The target is a DNA-binding protein from Pseudomonadota, possibly a single domain of it.

Target sequence: MQATEHSAETRRAVPEPQQFPPLESVTRPTVDTAAAAYYLNRKPQTCRAWACLENGPLRPIRISGRLAWPVSELRRVLGVA

Starting minibinder sequence: MSYIYELKKYLKDIKEDYDPPIDTEEFVSSLYEKYLSILEKVKSEEELEKFLILIEEKFEKIYEKKKKKLKKG

Predicted starting complex, target first:
């Protein structure tokens, strides 16, 4: 066990940019929570809390138990259509 | 205790919204008394929202720790 290797094991990786396509290029009607959080610049946990409490700026739907975030609502909230 | 329903709903949403789905029952059974005690101190929906977010973050930390141990063992 090397004390100097703690930073290597706990090293915080820089998140990879562009894991999600530009919102304007998305053709499907909904996206998952990870994508919605990315587009809104929020934590996924925040989006899930909004879904649970029905208190957020938009409402998702549930498809087979998973949250689906309508792209039209994301565009509306973001002011891009 | 008025927010216990919302906590249960949130834990179900977490379980079903992750891909792959994760088992929140292990988390609940190990930390239930602590979270119920904290939940009783929550007085508004704004506080509840923050509480739910913190619970999920704590769950993720425990879950990632278990994944690391399984990988090593």
């Amino acid at each position: 066990m090397q004390a100097t290797e703690h930073s290597a094991e706990t090293r915080r990786a820089v998140p990879e940019p562009q894991q999600f396509p530009p919102l304007e290029s998305v053709t499907r009607p909904t996206v998952d929570t990870a994508a919605a959080a990315y587009y809104l610049n929020r934590k996924p946990q925040t989006c899930r809390a909004w879904a649970c409490l029905e208190n957020g700026p938009l409402r998702p739907i549930r498809i087979s138990g998973r949250l689906a975030w309508p792209v039209s609502e994301l565009r509306r909230v973001l002011g891009v259509a | 205790m008025s927010y216990i329903y919302e906590l249960k709903k949130y834990l179900k949403d977490i379980k079903e919204d992750y891909d792959p789905p994760i088992d929140t029952e292990e988390f609940v059974s190990s930390l239930y008394e602590k979270y119920l005690s904290i939940l009783e101190k929550v007085k508004s929906e704004e506080e509840l929202e923050k509480f739910l977010i913190l619970i999920e973050e704590k769950f993720e930390k425990i879950y990632e720790k278990k994944k690391k141990k399984l990988k090593k063992g």

Every structure and binding outcome here is a computer prediction; none was measured in the lab.

## Round 1: E26->S + L36->K + E56->D

Binder residues E26 and L36, in helix 2, had no lasting contact with the target. E56, in helix 3, lay against target Q45 and R48 and formed a salt bridge with the arginine.

The combination was predicted to boost binding and became the baseline, the design on which further mutations were tried. The shorter D56 kept the salt bridge and the Q45 contact, and binder Y10 gained a hydrogen bond to the target's Q45 backbone. Aspartate may hold its charge in place with less flexibility, though the helix 2 mutations, still away from the target, could also have contributed.

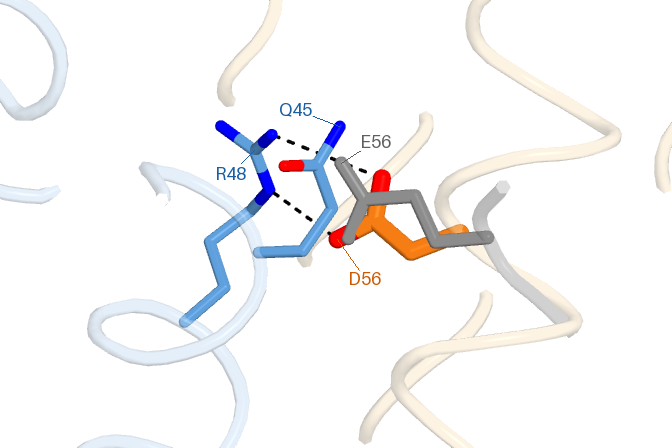
E56->D beside target Q45 and R48, with the old side chain gray, the new one orange and target residues blue. These views use one predicted model apiece and draw its polar contacts as dashes; a bond that most other predictions lack is treated as absent in the text.

## Round 2: Y18->K + E45->A

Y18, in the loop after binder helix 1, rested against target R48 and hydrogen-bonded to it. Binder E45, in helix 3, only grazed target L53 and N55.

This variant was expected to be a much weaker binder and was dropped. It could not be placed reliably on the target. Putting a positive lysine beside an arginine is a plausible cause, although neither mutation was tested alone.

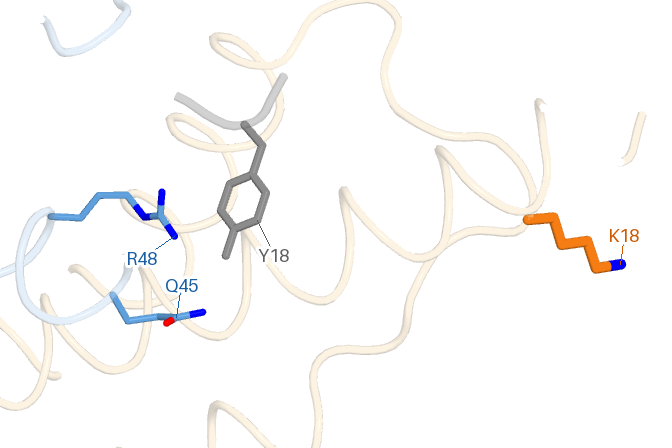
Y18->K near target Q45 and R48, with the variant overlaid on the baseline's pose.

## Round 3: D56->L

The binder's D56 touched target Q45 and paired with the charge of target R48. Leucine here was predicted to be very harmful, so D56 stayed. No trustworthy bound arrangement emerged. Since both glutamate and aspartate had made the salt bridge, this position probably needs a negative charge, which leucine cannot supply.

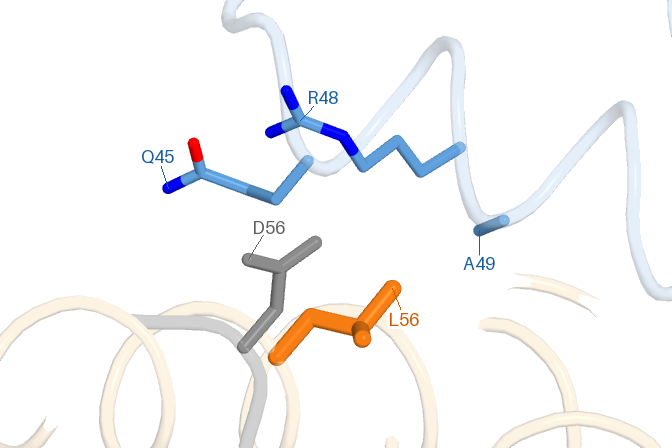
D56->L with target Q45, R48 and A49.

## Round 4: D13->H + E16->M + Y18->F

In binder helix 1, D13 formed a salt bridge with target R62 and E16 sat against target G65. The binder's loop residue Y18 hydrogen-bonded to target R48.

Together, the mutations were predicted to diminish binding sharply, and the baseline stood. H13 hydrogen-bonded to R62, M16 still met G65, and F18 touched R48 without a hydrogen bond. Binder K9 also lost its salt bridge to target E54, and binder E6 its contact with target L53. Giving up several polar interactions at once may explain the decline.

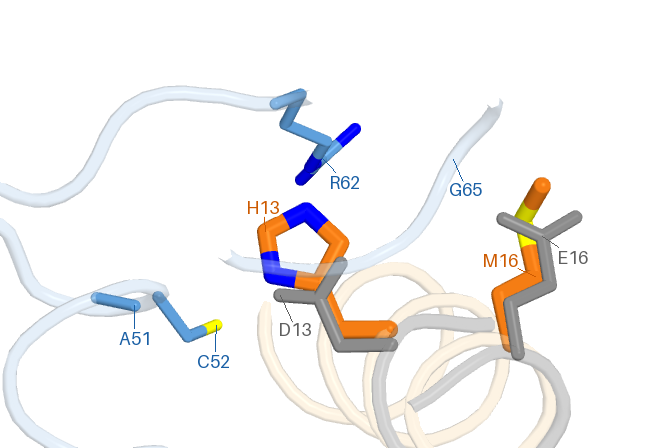
D13->H + E16->M among target A51, C52, R62 and G65.

## Round 5: E16->M + I53->L + E60->F

Binder E16 touched target G65. In binder helix 3, I53 nestled against target Q45, T46 and A49, while E60 hydrogen-bonded to that same glutamine.

A far weaker binder was expected, and the set was discarded. The modelled complex was too uncertain to read. Phenylalanine cannot replace glutamate's hydrogen bond, and leucine branches differently from isoleucine, so either might have spoiled the fit.

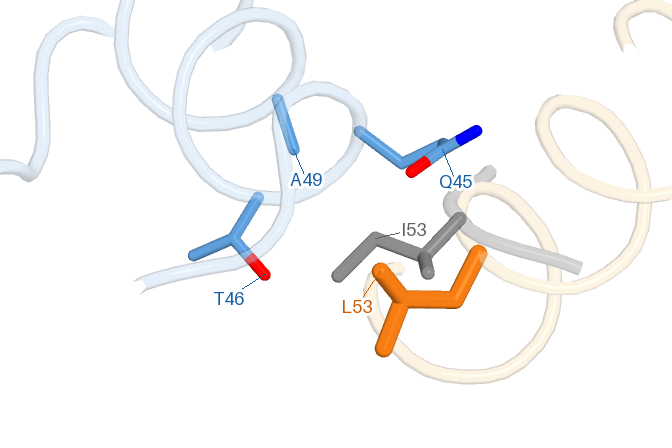
I53->L by target Q45, T46 and A49, with the variant superimposed on the baseline's pose.

## Round 6: D19->Y

D19, in the binder's loop, lay alongside target R66 in a salt bridge. Tyrosine was predicted to be highly harmful and was not kept. The variant found no convincing position on the target, perhaps because a bulky, neutral ring could not replace the charge pair securing the loop.

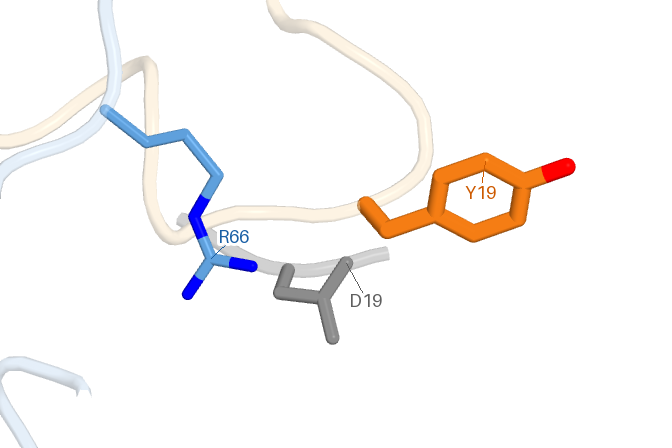
D19->Y next to target R66, with the variant overlaid on the baseline's pose.

## Round 7: E16->G + D17->E + E45->K

D17, at the end of binder helix 1, formed a salt bridge with target R48 and hydrogen bonds with target T33, R66 and L67. Binder E16 met target G65, and binder E45 brushed target L53 and N55.

The trio was predicted to diminish binding, leaving the baseline in place. E17 preserved most of aspartate's contacts, G16's backbone bonded to R66, and K45 remained peripheral. These contacts do not clearly explain the result, though glycine may have destabilized the helix.

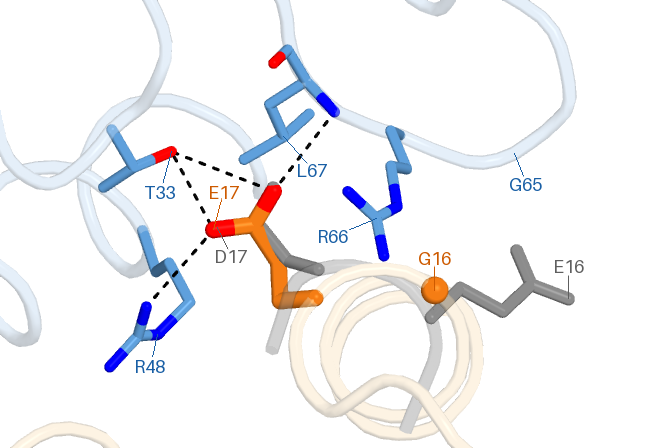
E16->G + D17->E with target T33, R48, G65, R66 and L67.

## Round 8: D13->Y + I22->V

Binder D13 paired with target R62, whereas I22, in the binder's loop, had no regular target partner.

This pair was predicted to be harmful and was set aside. Y13 spread across target R48, A51, C52 and L67, and binder E16 took over the salt bridge to R62. However, binder D17 lost its hold on target L67, and binder K12 came near the similarly charged R62. The ring may have gained its contacts at its neighbours' expense.

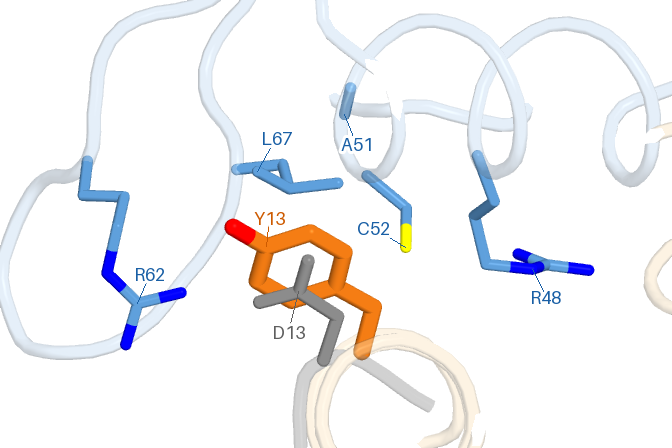
D13->Y amid target R48, A51, C52, R62 and L67.

## Round 9: Y10->F

Y10, in binder helix 1, laid its ring against target R48, A49 and C52 and hydrogen-bonded to the backbone of target Q45.

Removing its hydroxyl was predicted to be helpful, and F10 joined the baseline. The ring kept its neighbours without the hydrogen bond, and binder I14 now reached target R48. A partly buried hydroxyl has to shed water, and its bond may not have repaid that cost.

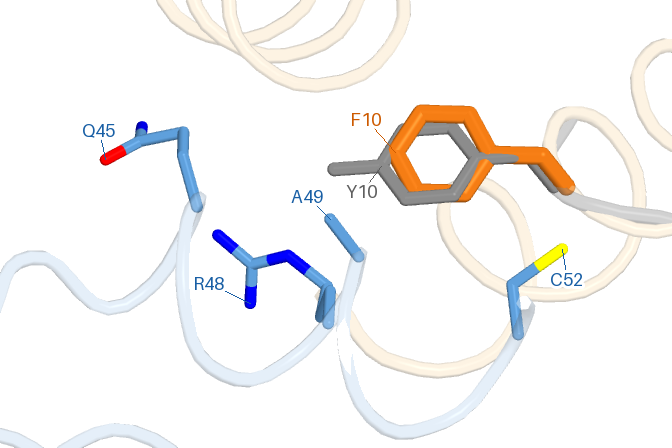
Y10->F against target Q45, R48, A49 and C52.

## Round 10: K9->Y

K9, in binder helix 1, touched target C52, hydrogen-bonded to its backbone and formed a salt bridge with target E54. It also sat near the target's positive R62.

With tyrosine, the design was expected to be a weaker binder, so K9 remained. Y9 made no sustained contact, and binder I14 slipped away from target R48. Lysine's favorable interactions apparently outweighed any repulsion from R62.

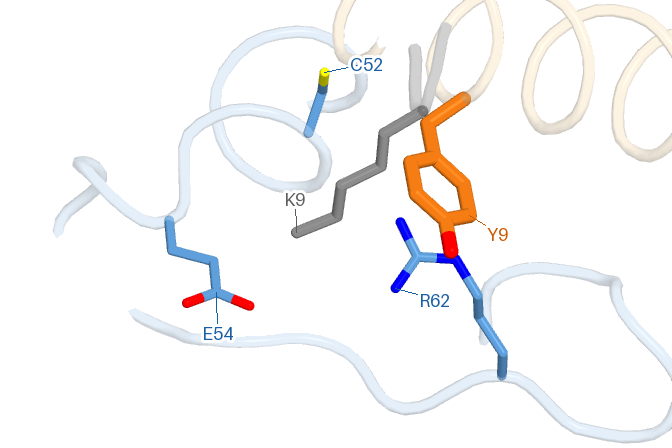
K9->Y near target C52, E54 and R62.

## Round 11: D13->N

This mutation replaced binder D13, the salt bridge partner of target R62, with a neutral residue of similar shape. It was predicted to be harmless, leaving binding about the same, and the baseline kept D13.

N13 leaned against R62 and hydrogen-bonded to it, while binder K9 no longer sat close to that arginine. A small polar side chain seemed sufficient here, even without a charge.

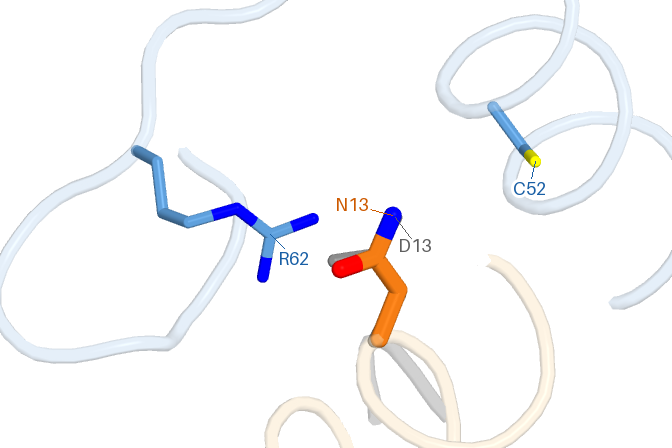
D13->N beside target C52 and R62.

## Round 12: K9->M

Methionine offered a long, uncharged replacement for binder K9, which engaged target C52 and E54. The swap was predicted to diminish binding and was rejected.

Like tyrosine, M9 found no stable partner, and binder I14 and D17 lost contacts with target R48 and L67, respectively. Both substitutions suggest that lysine's charged tip is what holds this position to the target.

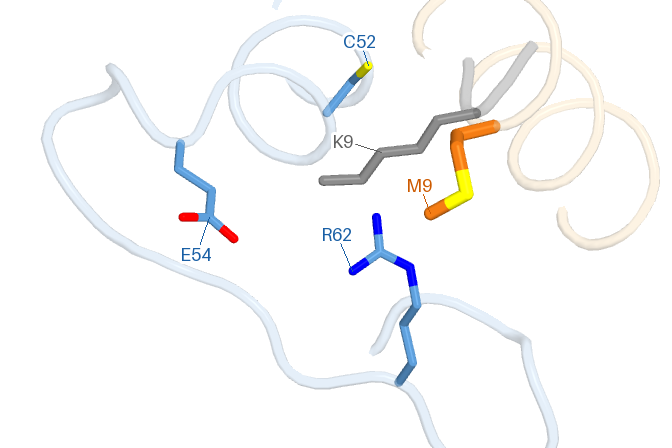
K9->M with target C52, E54 and R62.

## Round 13: E6->Y + F27->I

E6, in binder helix 1, only skimmed target C52 and L53 in this baseline. Binder F27, in helix 2, made no consistent contact with the target.

The result was expected to be a stronger binder, and both mutations entered the baseline. Y6 settled onto C52 and L53, while I27 stayed out of the interface. Binder D13 reached target L67 and binder E16 engaged target R66, although binder D17 gave up some contacts. Covering a hydrophobic patch with a ring is a likely benefit, but its effect was not separated from that of I27.

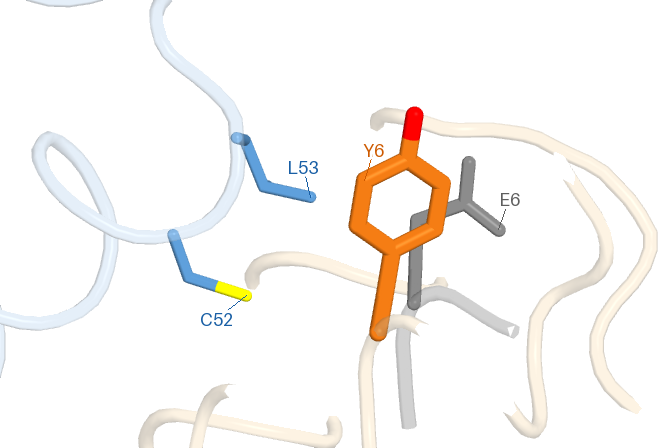
E6->Y at target C52 and L53.

## Round 14: F10->Y + D13->E + E57->S

Binder F10 rested on target R48, A49 and C52, and binder D13 contacted target R62 and L67. E57, in binder helix 3, formed a salt bridge with target K43 and touched target Q45.

These mutations were predicted to be very harmful, and none was retained. Y10 regained its backbone hydrogen bond to Q45. E13 kept the R62 pairing but traded L67 for target A51 and C52, S57 lost the K43 bridge, and binder I14 left R48. Undoing round 9 probably contributed, perhaps compounded by the missing charge pair.

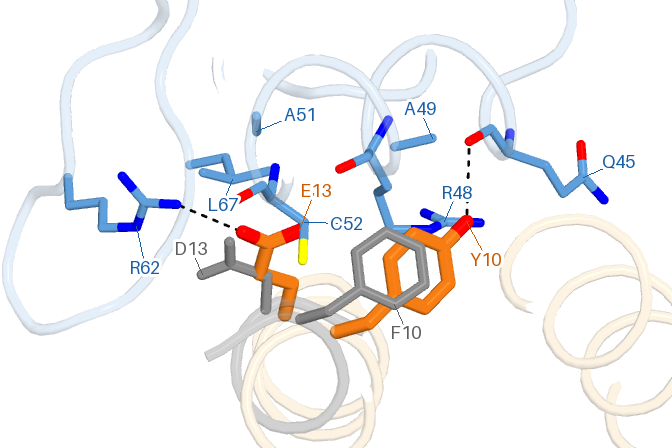
F10->Y + D13->E among target Q45, R48, A49, A51, C52, R62 and L67.

## Round 15: F10->W

The binder's F10 occupied the surface formed by target R48, A49 and C52. Enlarging the ring was predicted to diminish binding, and phenylalanine stayed. W10 kept only C52 among those partners, suggesting that tryptophan was too large to sit in the same spot.

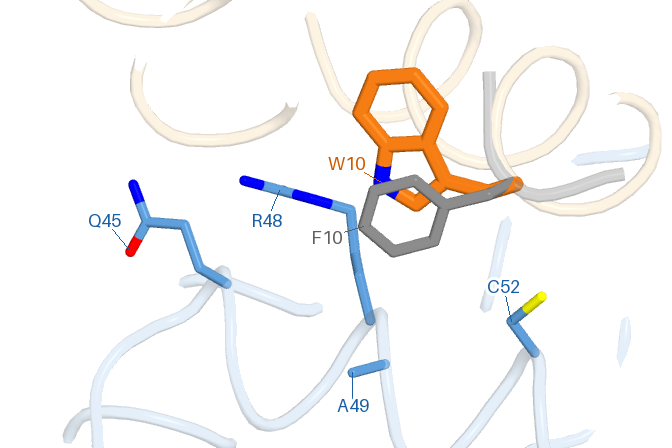
F10->W near target Q45, R48, A49 and C52.

## Round 16: Y6->L + E57->Y

Binder Y6 covered target C52 and L53, while binder E57 engaged target K43 and Q45.

This variant was expected to be a weaker binder, so the baseline held. L6 reached only C52, and Y57 scarcely met Q45 and made no salt bridge. Binder D17 lost its hydrogen bond to target T33 and replaced binder D19 as the charge partner of target R66. Reduced hydrophobic coverage, the lost K43 pairing, or both could be responsible.

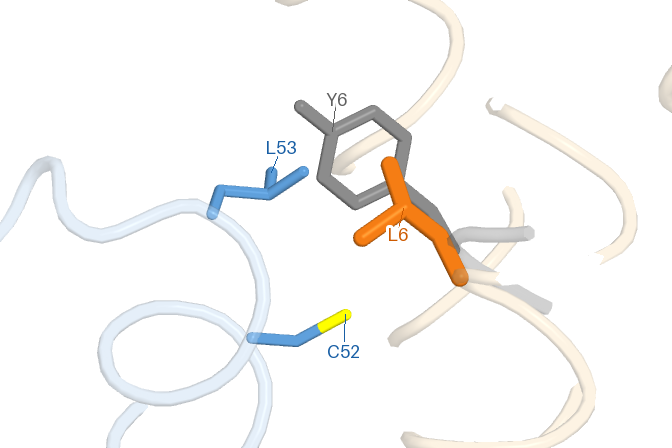
Y6->L beside target C52 and L53.

## Round 17: Y6->N + D13->N

Asparagines replaced binder Y6, which lay over target C52 and L53, and binder D13, which met target R62 and L67.

The pair was predicted to diminish binding greatly and was not adopted. No dependable binding geometry emerged. Because D13->N alone had been tolerated on an earlier baseline, suspicion falls on the small, polar N6 facing a hydrophobic patch, though the mutations may have acted together.

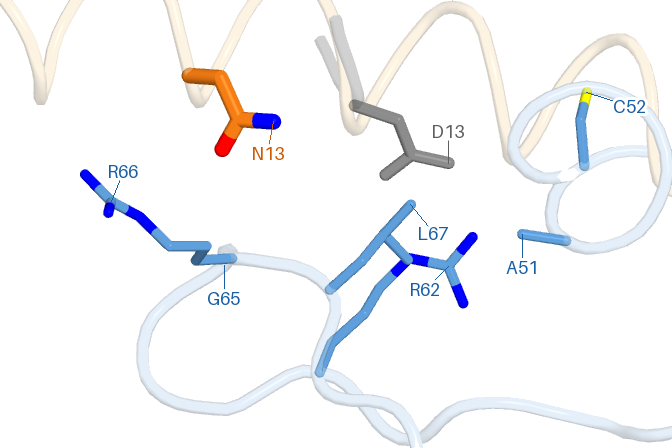
D13->N with target A51, C52, R62, G65, R66 and L67, the variant superimposed on the baseline's pose.

## What the predictions favor

The best design came from round 13 and was expected to be a much stronger binder than the start. It carried E6->Y + Y10->F + E26->S + F27->I + L36->K + E56->D, and its interface was modelled with confidence.

Final sequence: MSYIYYLKKFLKDIKEDYDPPIDTESIVSSLYEKYKSILEKVKSEEELEKFLILIDEKFEKIYEKKKKKLKKG

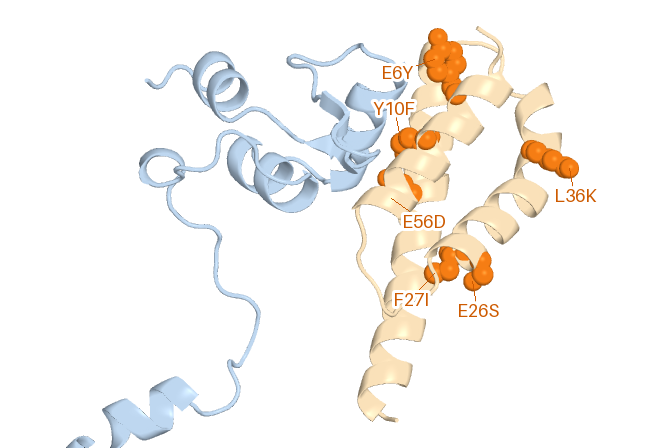
The final complex, with the target pale blue, the binder pale orange and side chains that differ from the start as orange spheres.

The predictions favor hydrophobic cover over the target helix bearing A49, C52 and L53. On the binder, that means phenylalanine at position 10 in preference to tyrosine or tryptophan, probably an aromatic ring at position 6, and support from L48, L52 and I53.

Around that patch, they favor complementary charges. Binder D17 and D56 pair with target R48, binder D19 with target R66, binder E57 with target K43, and binder K9 with target E54. Binder position 13 suits a small polar partner for target R62, either aspartate or, in the one isolated test, asparagine.

The clearest changes to avoid are hydrophobic or aromatic replacements for binder K9, D19 and D56, each predicted to be harmful on its own. Keeping binder Y18, E57 and E60 also looks prudent, although that evidence comes only from combined mutations.